# Side-chain replacements in a minibinder against a methyltransferase

A surface that mixes hydrophobic side chains with hydroxyl groups and charges poses a chemical problem: a binder must cover the greasy patches while compensating the polar groups for the water they lose. Here that surface belonged to 5-methyltetrahydropteroyltriglutamate--homocysteine methyltransferase, and the binder was a 91-residue helical miniprotein. Every structure and binding outcome below came from computation rather than experiment.

Target sequence: MKTLLPTSTAGSLPKPTWLAQPETLWSPWKLQDEELLAGKQDALRLSLDEQIRAGIDIVSDGEQTRQHFVTTFIEHLSGVDFENRQTVRIRNRYDASVPTVVDAVARQKPVFVDDAKYLRQLTDKPIKWALPGPMTMIDTLYDAHYKSREKLAWEFAKILNQEARELEAAGVDIIQFDEPAFNVFFDEVNDWGIAALERAIEGLKCETAVHICYGYGIKANTDWKKTLGSEWRQYEEAFPKLQTSKIDIISLECHNSRVPMDLLELIRGKKVMVGAIDVATQTIETPEEVADTLRKALQFVDADKLYPSTNCGMAPLSRQVANGKLKALSAGADIIRRELAR

Starting binder: HNIDDYVNVDGDMTLSEIGKGSEKFINDATKTNKSPAAKKFFKDAEIGKHGTIVQQSFFDPDDEGDKEIIKYYVRVFIKYLKEKYAEVEAS

In silico complex, binder last:
Amino acid sequence: MKTLLPTSTAGSLPKPTWLAQPETLWSPWKLQDEELLAGKQDALRLSLDEQIRAGIDIVSDGEQTRQHFVTTFIEHLSGVDFENRQTVRIRNRYDASVPTVVDAVARQKPVFVDDAKYLRQLTDKPIKWALPGPMTMIDTLYDAHYKSREKLAWEFAKILNQEARELEAAGVDIIQFDEPAFNVFFDEVNDWGIAALERAIEGLKCETAVHICYGYGIKANTDWKKTLGSEWRQYEEAFPKLQTSKIDIISLECHNSRVPMDLLELIRGKKVMVGAIDVATQTIETPEEVADTLRKALQFVDADKLYPSTNCGMAPLSRQVANGKLKALSAGADIIRRELAR
Amino acid sequence: HNIDDYVNVDGDMTLSEIGKGSEKFINDATKTNKSPAAKKFFKDAEIGKHGTIVQQSFFDPDDEGDKEIIKYYVRVFIKYLKEKYAEVEAS
Repeated sequence: MKTLLPTSTAGSLPKPTWLAQPETLWSPWKLQDEELLAGKQDALRLSLDEQIRAGIDIVSDGEQTRQHFVTTFIEHLSGVDFENRQTVRIRNRYDASVPTVVDAVARQKPVFVDDAKYLRQLTDKPIKWALPGPMTMIDTLYDAHYKSREKLAWEFAKILNQEARELEAAGVDIIQFDEPAFNVFFDEVNDWGIAALERAIEGLKCETAVHICYGYGIKANTDWKKTLGSEWRQYEEAFPKLQTSKIDIISLECHNSRVPMDLLELIRGKKVMVGAIDVATQTIETPEEVADTLRKALQFVDADKLYPSTNCGMAPLSRQVANGKLKALSAGADIIRRELAR
Repeated sequence: HNIDDYVNVDGDMTLSEIGKGSEKFINDATKTNKSPAAKKFFKDAEIGKHGTIVQQSFFDPDDEGDKEIIKYYVRVFIKYLKEKYAEVEAS
């Protein structure tokens, strides 16, 4: 029987301090070789137990075996040379020396599939797996080979499709693509970004999700906020095309944001993962605060399409705080479930 | 080589200057230490640098809250470079 308002995390959970540097988004490993491999499996089991004990309905690997949600995937591909660096101007704000695409990109072997098989053996719960999105993968690379953002993103979409099909075969129930770039490159999102994402999901029978947030992405552009007032309306740019797309689920940051909840009208008919947990603070939400956010979302999203979630990944938080936030998410969802049952 | 001679995350250096300083450190160290352990370190350092750059790209360096988050992650990467390269030189 399917749980009403099923809970999930939008992204990462903190790693154990014996595995990696804590409270950071990029986590240098503290173990090596065989000990690292065993440690990754142990951390995955621990993260699963913490999610189940917190009451999470749709579980994940907590991203425990990867140092970074984009870079870890890219480093397993051929055609990207991390030692061949080129200077690019990141979003017209600062220069960065980035790796170069020097040849045709390809997946040499499955990246996460063994971890997904392991997780499937440990639980009968629904599993969500997050991959980087095609547009987000290209944003910090210099392309000396394809010389086209669209072409490179399309090739990454094909690679992601290979991984996604094998993840589905391993027993993953929801495949999520993380696209913080969708809040930045609006013309390209509408021109080819959503199309590339649709290529990445081609032939999948499981449910598919796109996650867009502000927590790891751009806080609303400071200059943009000044010209548009106090509301964060960046989601509005992609929503009409996402609504007609083949993506089943739209995952969003909502809690403690300036995003007006009525923007959800633009994606009516989609399942929505509503971020009800603020990942930018160490303060643990009350169940009532979570319930209030979900209640506001219910004005625009049908109850059978509302999936309570976190705003973004929680890798920078302490494990104690992250676990407390997951418990608050579950308890807040329970409040709303009881209200709806009456 | 000591990365403290190339970067100061707590000083007046911009994000771009810190990035260039860490790159210069890696490049200079590559010229003087060609052992297999050093080559592995330099490859791992470029991977970690990319992860840091991706994270920076999601934050606004002009926002005071985001600035502190960026500084924290850059400090983690700089600490990694210092500690790990010291181990490589000792081997």

Each trial was built on and compared with the reference, meaning the best design so far, initially the starting binder.

## Trial 1: H50->N and F59->G

This variant was predicted to bind far worse. In the reference, H50 on binder helix 2 hydrogen-bonded to target T71 and T140 and nestled against target F82, P99 and L141. Binder F59, in the following loop, rested on target L25.

Asparagine cannot fill a histidine ring's space, and glycine loosens a loop. Either could have mattered, but the variant could not be placed reliably on the target, and both replacements were dropped.

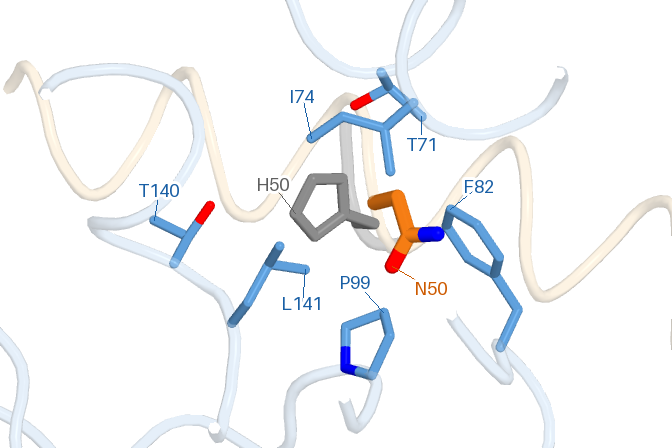
H50->N, overlaid on the reference pose near target T71, F82 and T140, with the old side chain gray, the new one orange and target residues blue. These views use one predicted model apiece and draw its polar contacts as dashes; the text counts only contacts that most of the models share.

## Trial 2: G51->Y and Y73->V

These replacements left the binder's predicted hold far looser. The backbone of binder G51, in helix 2, had hydrogen-bonded to target T71, while Y73 on binder helix 3 lay against target T24, L25 and P316. No dependable arrangement emerged. Tyrosine may have crowded a close backbone approach, or valine may have been too short to preserve the packing. Neither was kept.

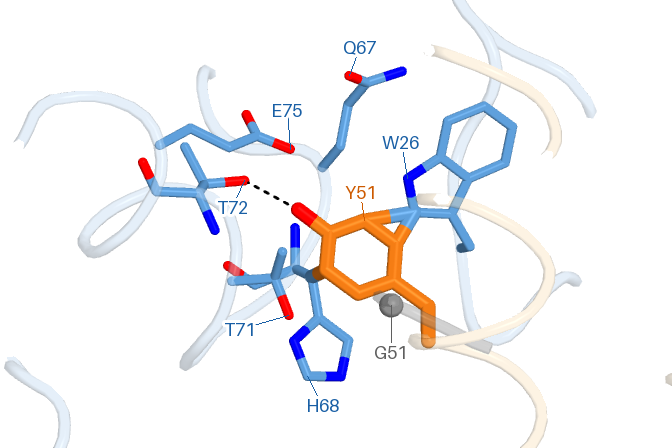
G51->Y with target W26, H68, T71 and E75.

## Trial 3: Q55->S

With Q55->S, modelled binding appeared greatly diminished. Q55 on binder helix 2 had touched target L25 and H68 and hydrogen-bonded to the latter. The serine variant's position was too uncertain for contacts to explain the loss, and the starting binder remained the reference.

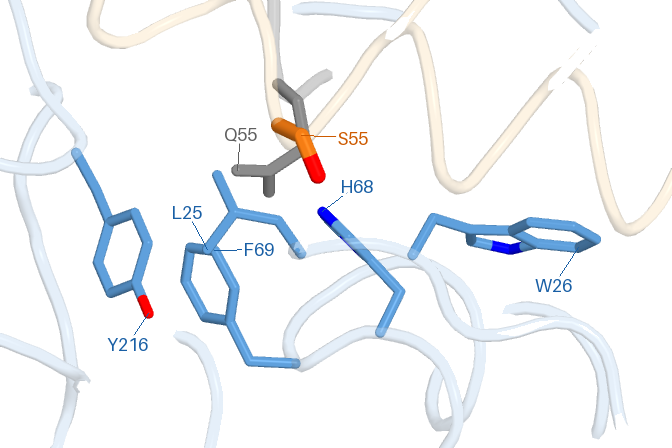
Q55->S, overlaid on the reference pose near target L25, W26 and H68.

## Trial 4: F59->I

Swapping in F59->I made a stronger predicted binder. The loop phenylalanine had contacted target L25 and made a backbone hydrogen bond to target R91, whereas isoleucine only grazed target G215. Elsewhere, binder E23 and F42 gained packing against target R85, and binder Q55 lost its contacts with target H68.

The local contacts did not explain the gain, which may have reflected a resettling of the interface. This variant became the reference.

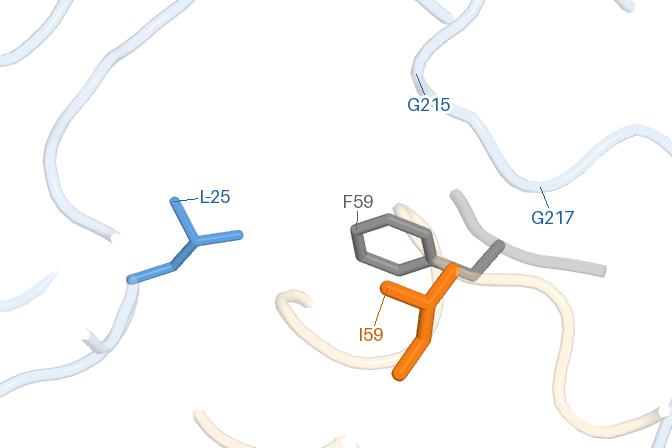
F59->I with target L25, G215 and G217.

## Trial 5: Q56->V

When the binder took on Q56->V, the result was a large predicted loss of binding. Q56 on binder helix 2 had only brushed target Y94, and the variant had no trustworthy placement. Valine's branching suits helices poorly, but the contacts offered no explanation. The reference stood.

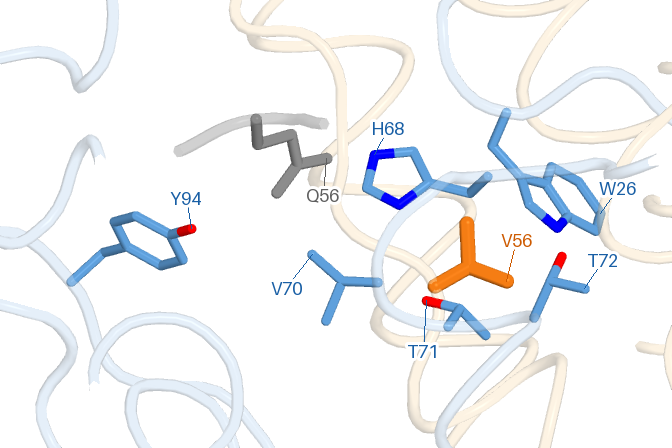
Q56->V, overlaid on the reference pose with target H68, V70 and Y94.

## Trial 6: K49->L, Q55->S and I59->F

This combination was predicted to bind better, and it became the reference. K49 on binder helix 2 had touched target S97 and held a positive charge near target R85, which the neutral leucine merely grazed. Binder S55 kept contact with target L25 and hydrogen-bonded to target H68, in place of glutamine's bonds to the backbone of target L25 and W26. The restored binder F59 skimmed target R93.

The new reference differed from the trial 3 variant only by K49->L. Leucine therefore made the difference when serine was present, plausibly by relieving charge repulsion.

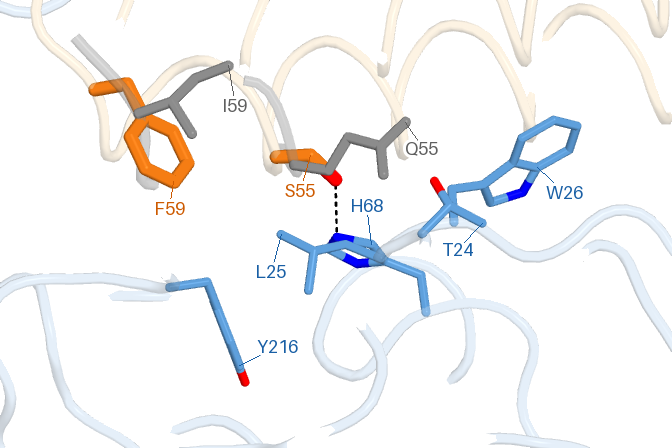
Q55->S and I59->F with target L25, W26 and H68.

## Trial 7: S16->R, V54->D and F59->L

Together these left the computed grip far looser, with no credible bound arrangement. V54 on binder helix 2 had sat against target H68, V70 and T140, while binder S16 (helix 1) and F59 made little or no contact. Burying aspartate's charge at the valine site was the likeliest cost, although it was not tested alone. All were discarded.

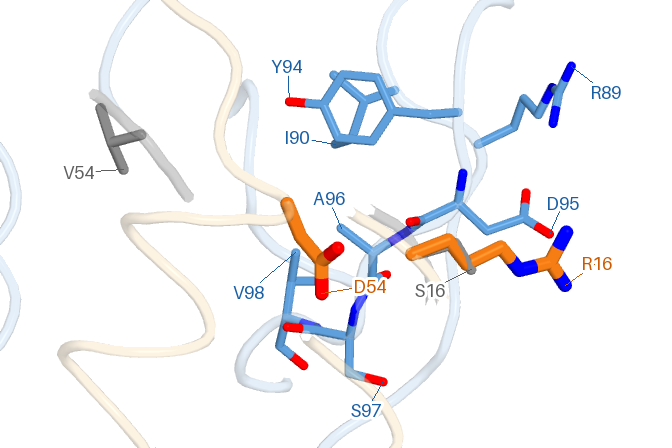
V54->D and S16->R, overlaid on the reference pose with target Y94, D95 and V98.

## Trial 8: G48->I, S55->V and D60->Y

In their presence, predicted binding appeared sharply reduced. G48 on binder helix 2 had lightly touched target W26, binder S55 had hydrogen-bonded to target H68, and D60 in the binder's loop had formed a salt bridge with target R93. The variant could not be positioned with confidence. Added bulk, a missing hydroxyl and a missing charge were all possible causes, and the reference was retained.

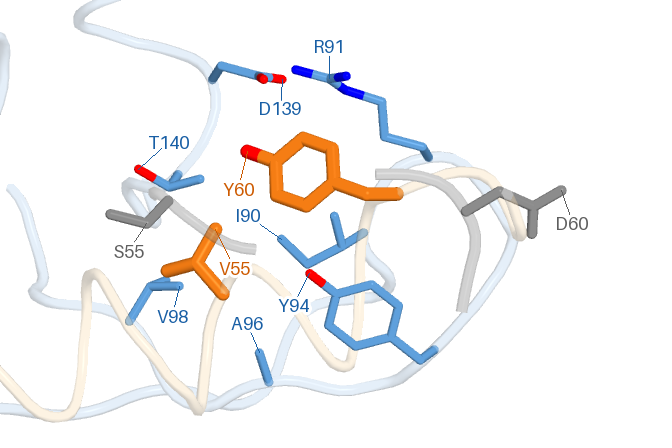
D60->Y and S55->V, overlaid on the reference pose with target R91, Y94 and T140.

## Trial 9: K43->Y, E46->R and F58->W

Swapping these into helix 2 gave a much weaker predicted binder. Binder position 43 stayed peripheral. Binder R46 formed a salt bridge with target E83, replacing glutamate's bridge to target R85. Binder W58 kept phenylalanine's contact with target P180 but exchanged target F69 for R91.

Target R85 also lost its salt bridge to binder E23 and its hydrogen bond to binder N27. Disruption of that network may have hurt, as may the larger ring. None was carried forward.

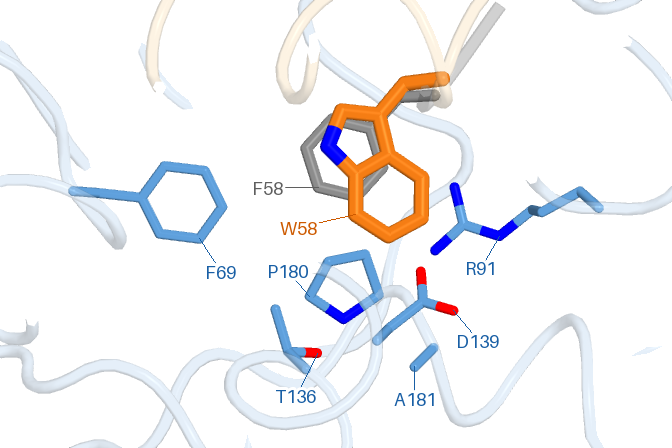
F58->W with target F69, R91 and P180.

## Trial 10: K79->R

Taking on K79->R brought a predicted loss of binding. K79 on binder helix 3 had just reached target Q21, and arginine found no lasting partner. Hydrogen bonds disappeared between binder H50 and G51 and target T71, and between binder N27 and target R85. This suggested an indirect cost despite the conserved charge, and lysine stayed.

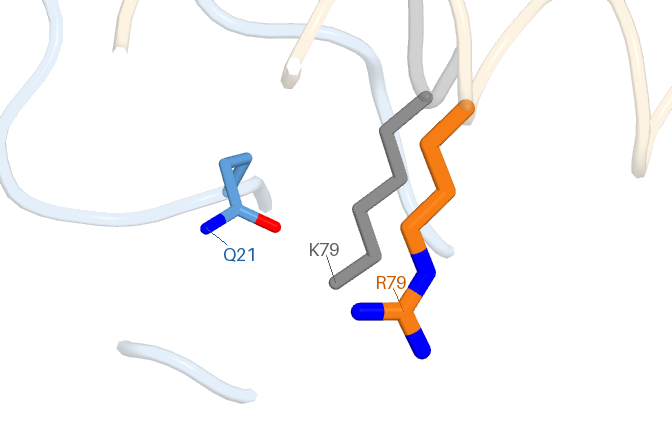
K79->R with target Q21.

## Trial 11: H50->L and S57->Y

This pair bound far worse in the prediction and was set aside. Binder L50 still touched target T71 and P99 but lacked histidine's hydrogen bonds. Further along helix 2, binder S57's backbone bond to target R91 gave way to tyrosine packing against target R91, D139 and P180, with a hydrogen bond to D139.

The binder shifted, and its E23 and N27 lost contacts with target R85. As in trial 1, histidine's removal was a reasonable suspect but was not isolated.

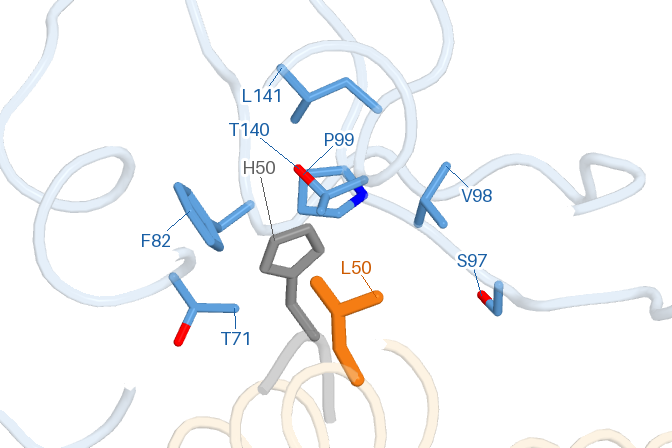
H50->L with target T71, V98, P99 and T140.

## Trial 12: E46->L and Y73->W

These left the predicted hold about as it was, so the reference did not change. Binder L46 gave up the salt bridge to target R85 but lay against that side chain, and binder W73 covered target T24 and L25 as tyrosine had. The bridge seemed dispensable here, though new contacts, including binder L15 against target Y94, may have offset its loss.

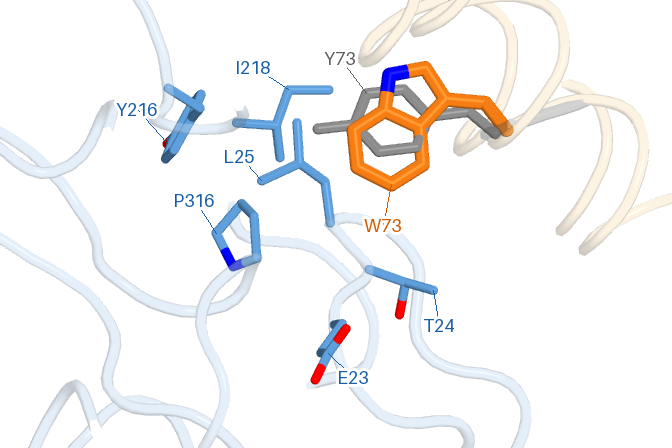
Y73->W with target T24, L25 and P316.

## Trial 13: E23->Q and I69->L

With this pair, computed binding appeared greatly diminished. On binder helix 1, E23 had formed a salt bridge with target R85 and a hydrogen bond with target S97. Glutamine touched and hydrogen-bonded only to R85, which lost its bond to binder N27. On helix 3, binder L69 lost isoleucine's contact with target I218. Weaker charge pairing or lost packing could each have contributed, and neither replacement was kept.

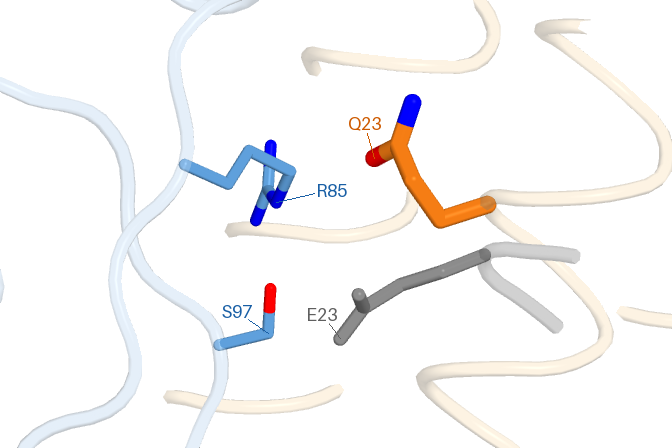
E23->Q with target R85 and S97.

## Trial 14: G19->L and Q56->V

Swapping in both produced a stronger predicted binder and a new reference. G19 on binder helix 1 had made no stable contact, whereas leucine reached target Y94 and A96. Binder V56, like glutamine, only brushed Y94. Binder L15 gained packing against target Y94, binder S16 bonded to the backbone of target D95, and binder D62 paired with target R93.

Leucine plausibly filled a gap and steadied its helix. Q56->V had fared badly in trial 5, but on a different reference, so the credit could not be firmly divided.

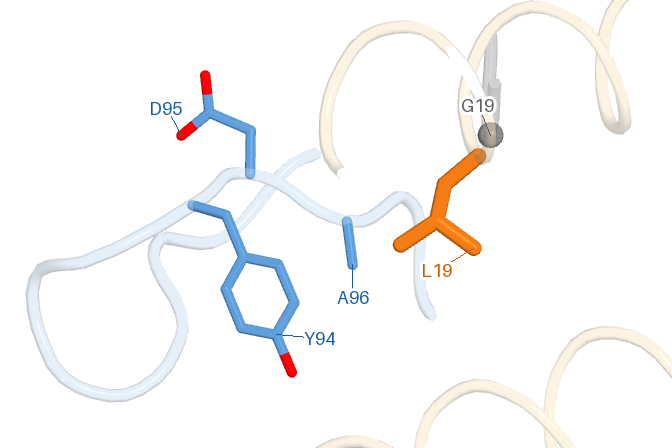
G19->L with target Y94, D95 and A96.

## The resulting design

The trial 14 variant was the best overall and was predicted to bind far better than the start. It carried G19->L, K49->L, Q55->S and Q56->V.

Final binder: HNIDDYVNVDGDMTLSEILKGSEKFINDATKTNKSPAAKKFFKDAEIGLHGTIVSVSFFDPDDEGDKEIIKYYVRVFIKYLKEKYAEVEAS

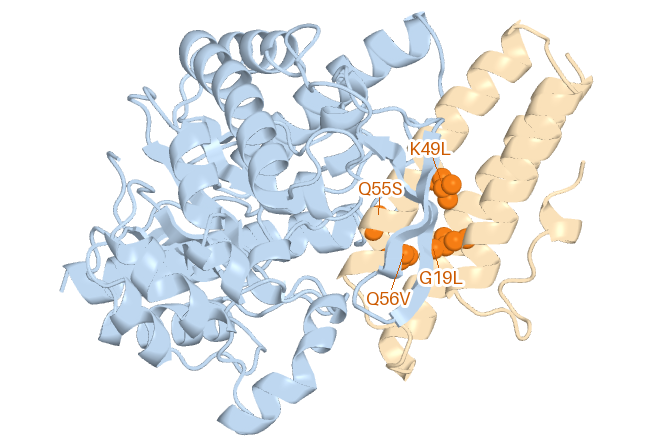
The final complex, with the target pale blue, the binder pale orange and side chains that differ from the start as orange spheres.

## What this target wants from a binder

The predictions favored a closely fitted binder helix 2: a hydrogen-bonding ring at H50 against target T71 and T140, minimal bulk at G51, and hydrophobic side chains at V54 and F58. On the flanks, they favored binder L19 against target Y94 and A96, an aromatic ring at binder position 73 over target T24 and L25, and acidic loop residues facing target R93. Around target R85, they favored an acid at binder position 23 and a neutral side chain at 49, while 46 tolerated leucine.

They disfavored designs with positive charge near target R85, an acid at binder position 54, bulk at binder G48 or G51, or no histidine at binder position 50. Most of these preferences were inferred from combined replacements, and the outcomes with binder S55 and V56 depended on the rest of the sequence.